Reading the mutations of a minibinder against an Rrf2 family regulator

The target is a bacterial Rrf2 family transcriptional regulator.

Target sequence: MAALLKMSEATALGLHAMVLAARARGAISAPALAEELRASGAHVAKVLHALTRAGLLESKRGPGGGYILARSASKTTLLEVYETLEGSVRRDGCLFAKPVCEQIGCILGSLVERVRNEVIEYLATTTLEDAANGPRR

Starting binder sequence: DPEIENNPFLRLTKWFLREVFGPLLRRRFGVTADEVIDYPKENGMTEEIDLLAVIFKLRERKAAQ

This is the structural model for those sequences.
């Protein structure tokens, strides 16, 4: 079975950076984010670029410039950030050959699929605002 | 833990697990964020993790106790 829900350094950086941006009272610079995240400036810049291309961040020019959320923190989900950096997730965890799924493996595949969908639904219903203010539930 | 704090992937993932995922992990899966982050640390997984695979292994380990 392929990775069920991968978490890479880029995705961990992106999720954390978006939450920091949601907490900021204005633009936050790439160097400030790199310092806060204690991560390579080049890696942070690459992640911020990807998030900006996806329409999740906006870049502001000039003195005091940096990055701001492109959309309201209350309307941006953690799943949107995750999918920008990891690629789209599917909720049909049983993409494998159906004859295999009809054996005992399908019983396990059904349990795995239910757990996976619960995690994905958590990401889909948790906003940047929720994450910035603390865990929901 | 200096091994986690000196690895950006582990440190940032620990933050995510504790600050965002903690309630789901505890309420639905009976595991803690610390248990989840210890798995990749202990197994030399320093660049990425499959979160669900780790949760399932931890649940199996607890059920066997």
């Amino acid at each position: 079975m392929a990775a069920l829900l991968k978490m890479s350094e880029a995705t961990a950086l992106g999720l954390h950076a978006m939450v920091l941006a949601a907490r900021a009272r204005g633009a936050i610079s790439a160097p400030a984010l790199a310092e806060e995240l204690r991560a390579s400036g080049a890696h942070v810049a690459k992640v911020l670029h990807a998030l900006t291309r996806a329409g999740l961040l906006e870049s502001k020019r000039g003195p005091g410039g940096g990055y701001i959320l492109a959309r309201s923190a209350s309307k941006t989900t953690l799943l949107e950030v995750y999918e920008t950096l990891e690629g789209s997730v599917r909720r049909d965890g049983c993409l494998f050959a159906k004859p295999v799924c009809e054996q005992i493996g399908c019983i396990l595949g059904s349990l795995v699929e239910r757990v996976r969908n619960e995690v994905i639904e958590y990401l889909a219903t948790t906003t940047l605002e929720d994450a910035a203010n603390g865990p929901r539930r | 833990d200096p091994e986690i704090e000196n690895n950006p992937f582990l440190r940032l993932t620990k933050w995510f697990l504790r600050e965002v995922f903690g309630p789901l992990l505890r309420r639905r899966f009976g595991v803690t964020a610390d248990e989840v982050i210890d798995y990749p640390k202990e197994n030399g997984m320093t660049e990425e993790i499959d979160l669900l695979a780790v949760i399932f292994k931890l649940r199996e380990r607890k059920a066997a106790q």

All structures and effects on binding described here are computed predictions, not laboratory measurements.

Binder I49, in a short strand, forms a backbone hydrogen bond with target M7 and rests against it. What would you predict I49F does to target engagement?

Result: Engagement is predicted to strengthen, and I49F is carried forward. F49 keeps the backbone bond but shows no added packing, so the contacts do not readily explain the gain.

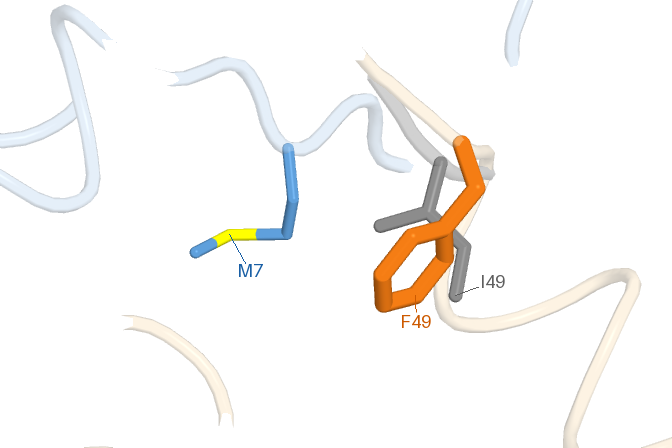
I49F beside target M7, with the old side chain gray, the new one orange and the target blue. Here and below, any dashes link polar atoms that lie close in one sampled model; a bond that most other predictions lack is treated as absent in the text.

Binder R11, in the second helix, hydrogen bonds to the backbone of target L37 and R38, despite lying against the positive R38 side chain. Does R11E improve complementarity?

Result: No, predicted binding is far worse, and R11 stays. The candidate cannot be placed on the target with confidence. An opposite charge looks attractive, but glutamate cannot donate hydrogen bonds as arginine does and has less reach, which may matter more.

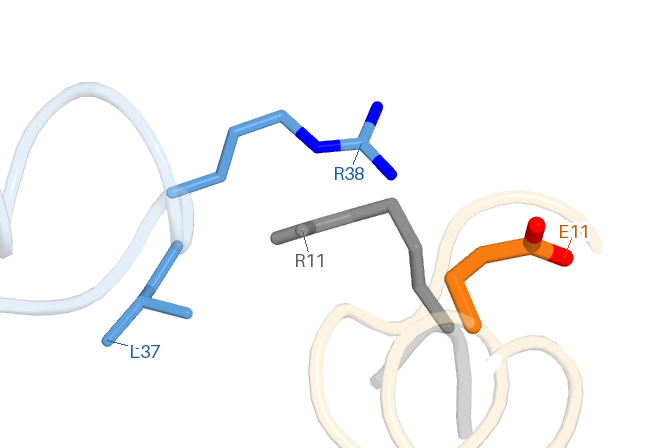
R11E with target L37 and R38.

Binder F29 touches target V115 and V119. Is F29I likely to make the binder stickier?

Result: No, predicted binding is about the same, and F29 stays. I29 touches target V115 but no longer reaches V119, suggesting that this particular contact is dispensable.

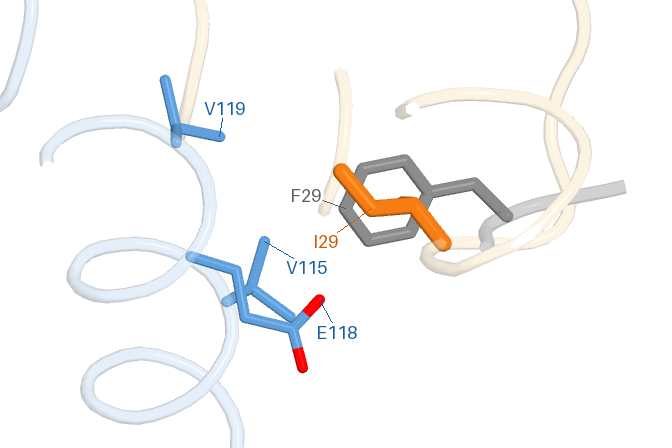
F29I with target V115, E118 and V119.

Binder L12 sits against target A12, L13 and H16, while binder E48 forms a salt bridge with target K6 and touches S8. Is a candidate with L12Y and E48Y a worse binder than the best design so far?

Result: Yes, it is predicted to bind far worse, and neither mutation is kept. Y12 loses target H16, though it adds contacts with E9 and L37 and bonds to the L37 and R38 backbone. Y48 touches target K6 and S8 without the salt bridge. Tyrosine may be too bulky at position 12, but the two effects cannot be separated.

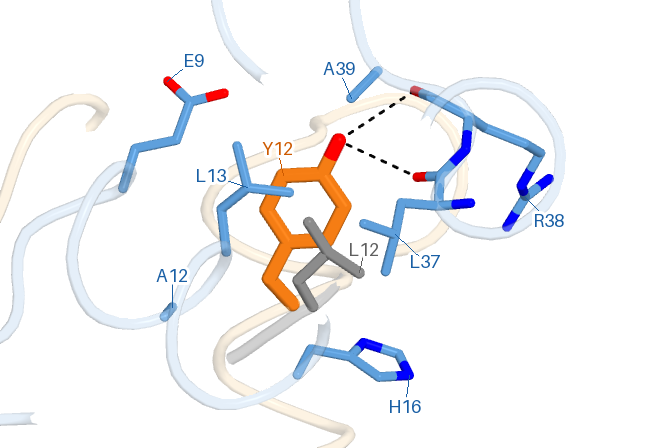
L12Y among target residues including A12, L13, H16 and L37.

Binder L51, in the fourth helix, shares a backbone hydrogen bond with target L5. So if you introduce L51Y, does binding go down?

Result: Yes, predicted binding drops sharply, and L51 stays. No reliable arrangement of the complex emerges. Perhaps the larger ring cannot fit where the two backbones meet.

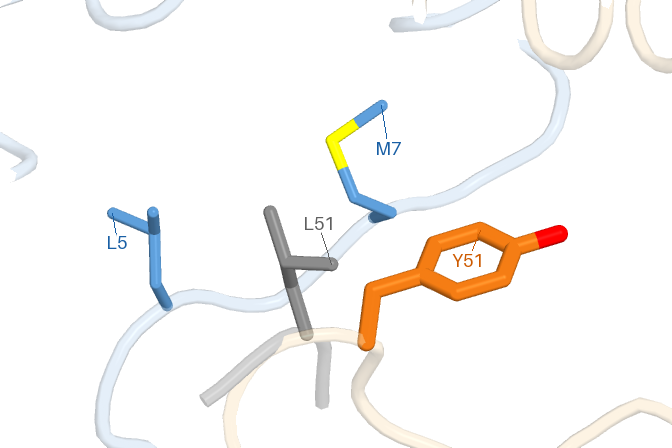
L51Y laid onto the earlier design's pose, with target L5 and M7.

Binder L52 lies among target L4, L5, R116 and V119. What consequence would you expect from L52V for engagement?

Result: Modelled engagement is stronger, and L52V is carried forward. V52 keeps all four neighbors and adds target V115. A shorter hydrophobic side chain may fit more snugly between the target's N-terminal segment and the helix carrying V115.

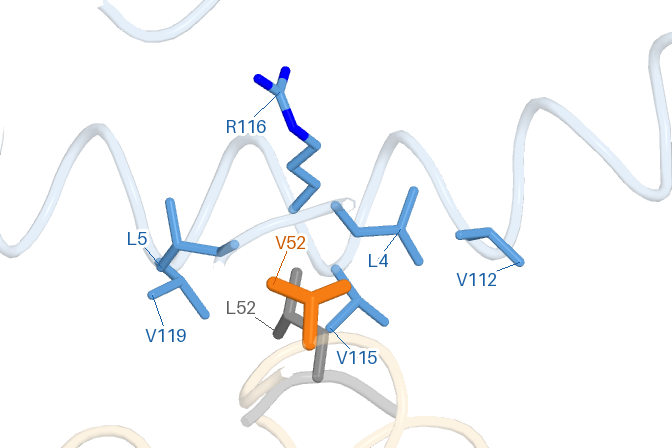
L52V with target L4, L5, V112, V115, R116 and V119.

Binder L12 now touches target L13, H16 and L37. Does L12N make the two surfaces more complementary?

Result: Yes, predicted binding improves, and L12N is kept. N12 touches target A12 and L13 and hydrogen bonds to H16 and the L37 backbone. Asparagine is close to leucine in size, and its amide probably satisfies polar groups that leucine could only cover.

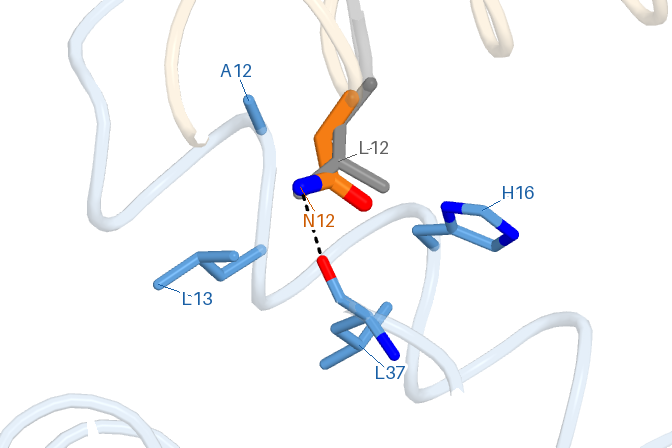
L12N with target A12, L13, H16 and L37.

Binder R11 bonds to the backbone of target L37 and R38, and binder N12 links target H16 with the L37 backbone. Do R11Q and N12D together give a worse binder than the best design so far?

Result: Yes, computed binding is worse, and both are dropped. Q11 still touches target R38 and D12 still bonds to target H16, but neither bonds to the backbone. Aspartate lacks asparagine's hydrogen bond donor and glutamine is shorter than arginine, so either could contribute.

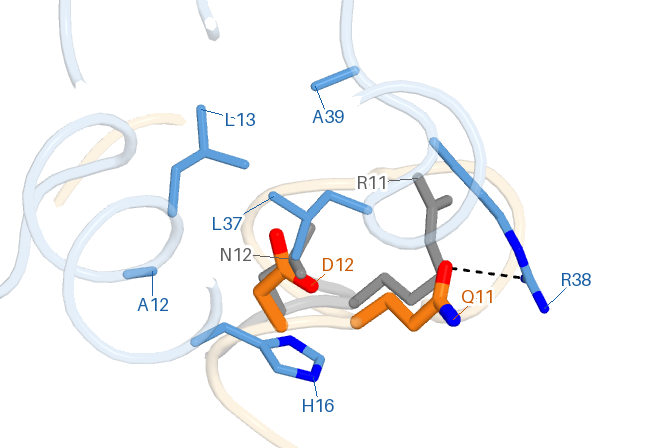
R11Q and N12D with target residues including H16, L37 and R38.

Binder A53 only grazes target L4. Would A53L make the binder stickier?

Result: No, binding is expected to be about the same, and A53 stays. L53 does settle against target L4, but covering more of this loop residue apparently adds little.

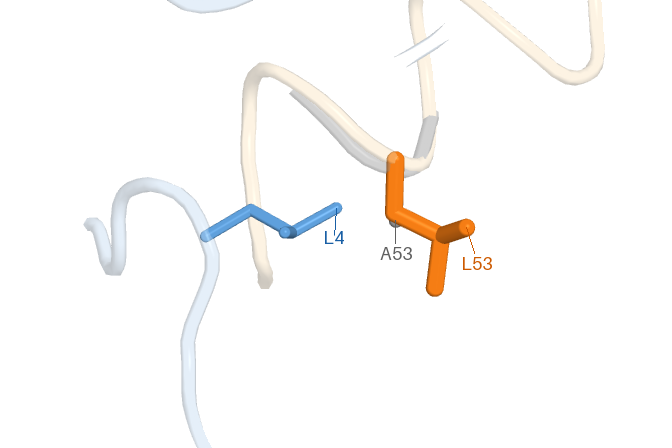
A53L beside target L4.

Binder V52 nestles among target L4, L5, V115, R116 and V119. If you introduce V52E, does binding fall?

Result: Yes, predicted binding falls, and V52 stays. E52 bonds to the backbone of target L5 but loses V119 and forms no salt bridge with R116. Binder E47 and D50 each lose a hydrogen bond too. Placing a charge in this largely hydrophobic site is probably costly.

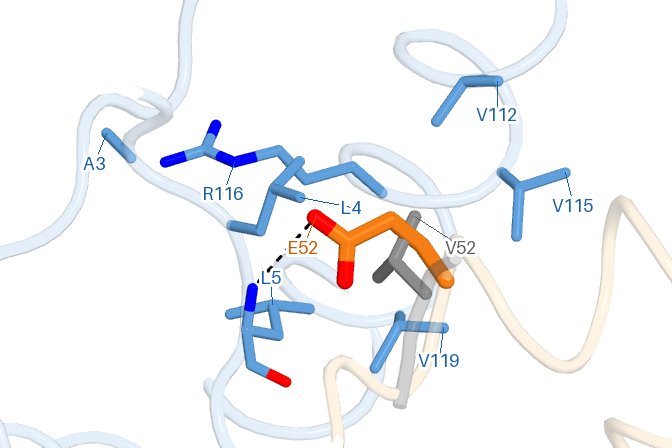
V52E among target residues including L4, L5, V115, R116 and V119.

Binder E47, in a loop, makes a backbone hydrogen bond with target E9. What do you predict for engagement after E47R?

Result: Modelled engagement is essentially unchanged, and E47 stays. R47 makes the same bond and gains no salt bridge. A contact between backbones plausibly cares little about the side chain's charge.

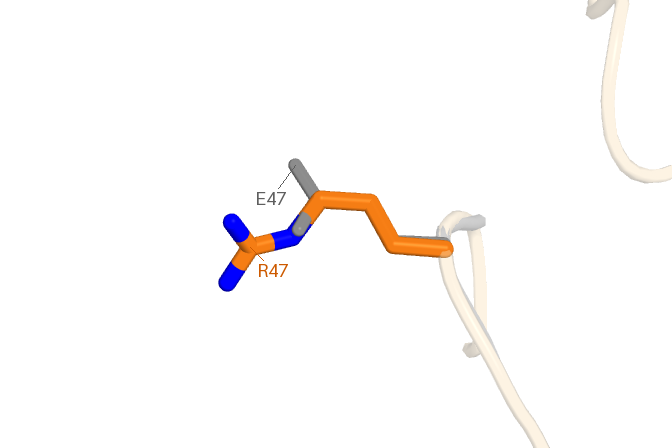
E47R, with no target residue close enough to be drawn.

Binder F49 now leans on target M7 as well as pairing with its backbone. Does F49S improve the fit at the interface?

Result: No, predicted binding becomes far worse, and F49 stays. S49 only brushes target K6 and M7, and the backbone bond disappears. Since isoleucine and phenylalanine both keep that bond, a large hydrophobic side chain may hold the strand in place.

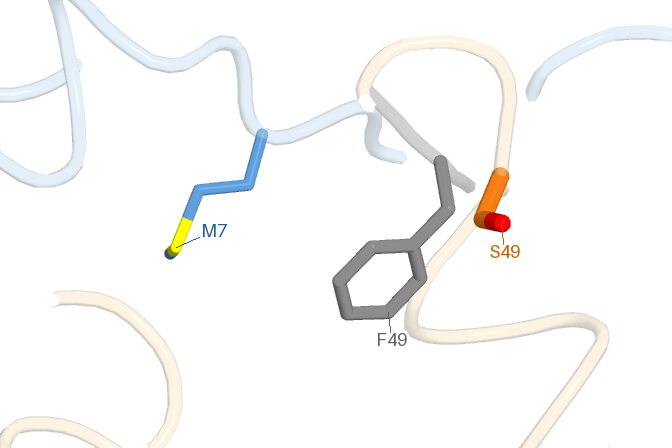
F49S beside target M7.

Binder E48 touches target K6 and S8, forming a salt bridge with K6. Is E48K likely to give a stickier binder?

Result: No, computed binding is about the same, and E48 stays. K48 retains only the contact with target S8. The salt bridge therefore seems dispensable, and its loss alone is unlikely to explain the earlier double tyrosine result.

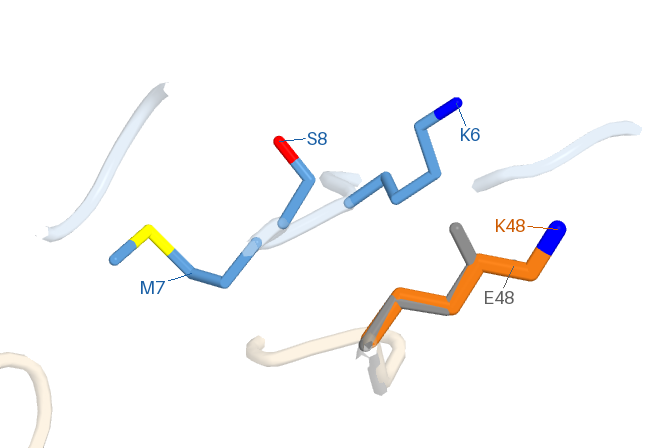
E48K with target K6, M7 and S8.

Binder F21 contacts target V119, Y122 and L123, and binder R59 rests on target V115. Does a candidate with F21L and R59M bind worse than the best design so far?

Result: No, it is predicted to bind better, and both mutations are carried forward. L21 touches only target Y122, and M59 keeps target V115. Binder W15 gains contact with target L15 and a hydrogen bond to H16, while binder R11 loses its backbone bonds. Leucine may let the helix settle differently, or methionine may suit the hydrophobic valine better, but neither mutation is tested alone.

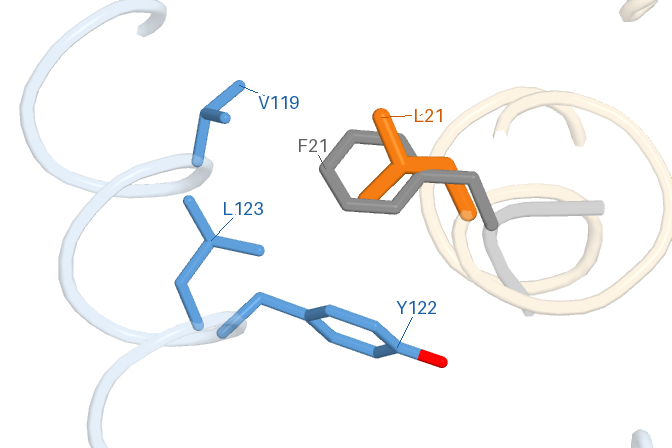
F21L with target V119, Y122 and L123.

Binder E42, in the third helix, has no lasting contact with the target. So if you introduce E42D, does binding go down?

Result: No, predicted binding holds steady, and E42 stays. D42 likewise finds no regular partner, so shortening the side chain while keeping its charge probably matters little.

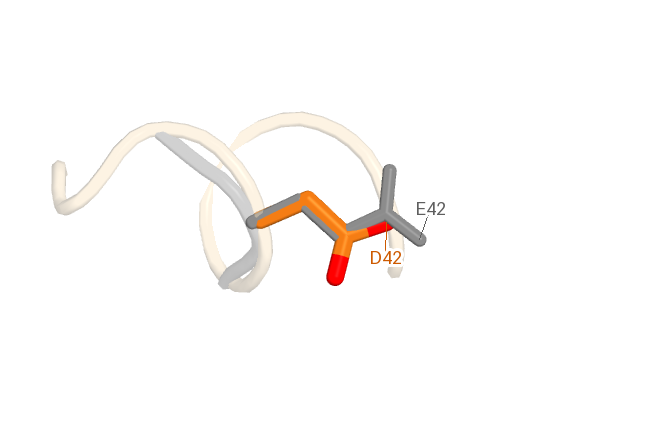
E42D, with no target residue near enough to be drawn.

Binder F29 now lies against target V115, E118 and V119. How would you expect F29H to affect engagement?

Result: No real change is predicted, and F29 stays. H29 keeps target V115, loses V119 and hydrogen bonds to E118. The new bond may offset lost packing, or the position may simply be tolerant, as F29I suggests.

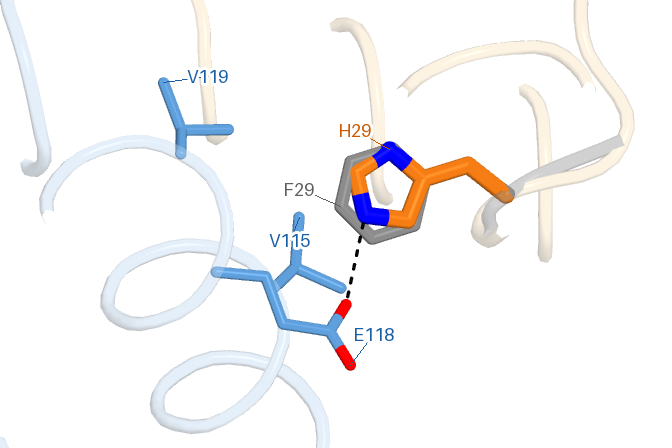
F29H with target V115, E118 and V119.

Binder A53 still makes only glancing contact with target L4. With L21 and M59 now in the binder, does A53L improve complementarity?

Result: No, predicted binding is again about the same, and A53 stays. L53 makes fuller contact with target L4, which seems to offer little in either background.

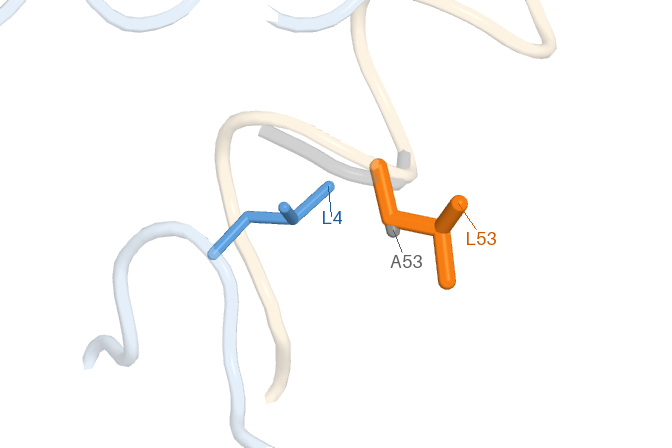
A53L next to target L4.

The best design overall carries L12N, F21L, I49F, L52V and R59M. It is predicted to bind far better than the starting design, and its interface is modelled with confidence.

Final binder sequence: DPEIENNPFLRNTKWFLREVLGPLLRRRFGVTADEVIDYPKENGMTEEFDLVAVIFKLMERKAAQ

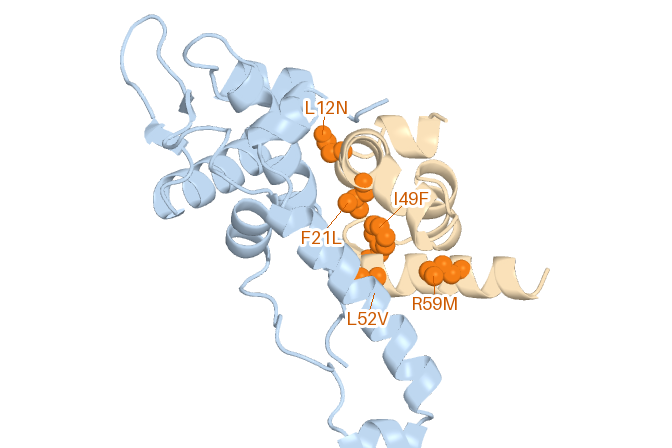
The final complex, with the target pale blue, the binder pale orange and side chains that differ from the start as orange spheres.

The predictions favor a binder that pairs its backbone with the target's N-terminal segment, with binder positions 47, 49 and 51 bonding to target E9, M7 and L5. Position 49 calls for a large hydrophobic side chain, phenylalanine being the best tried. Leucine is preferred to tyrosine at 51, and compact valine suits 52, between target L5 and V115.

Along the binder's second helix, they favor arginine at 11 and a small, neutral amide at 12 that reaches both target H16 and the L37 backbone. Binder F9, W15, F16, L24 and F56 supply hydrophobic contacts and binder R28 pairs with target E118, though none of these is varied. Leucine at binder position 21 and methionine at 59 are favored as a pair.

The predictions argue against glutamate at binder positions 11 or 52, serine at 49, tyrosine at 51, and the combinations L12Y with E48Y and R11Q with N12D. Positions 29, 42, 47, 48 and 53 tolerate the single mutations tried, so an extra contact or a lost salt bridge need not change predicted binding.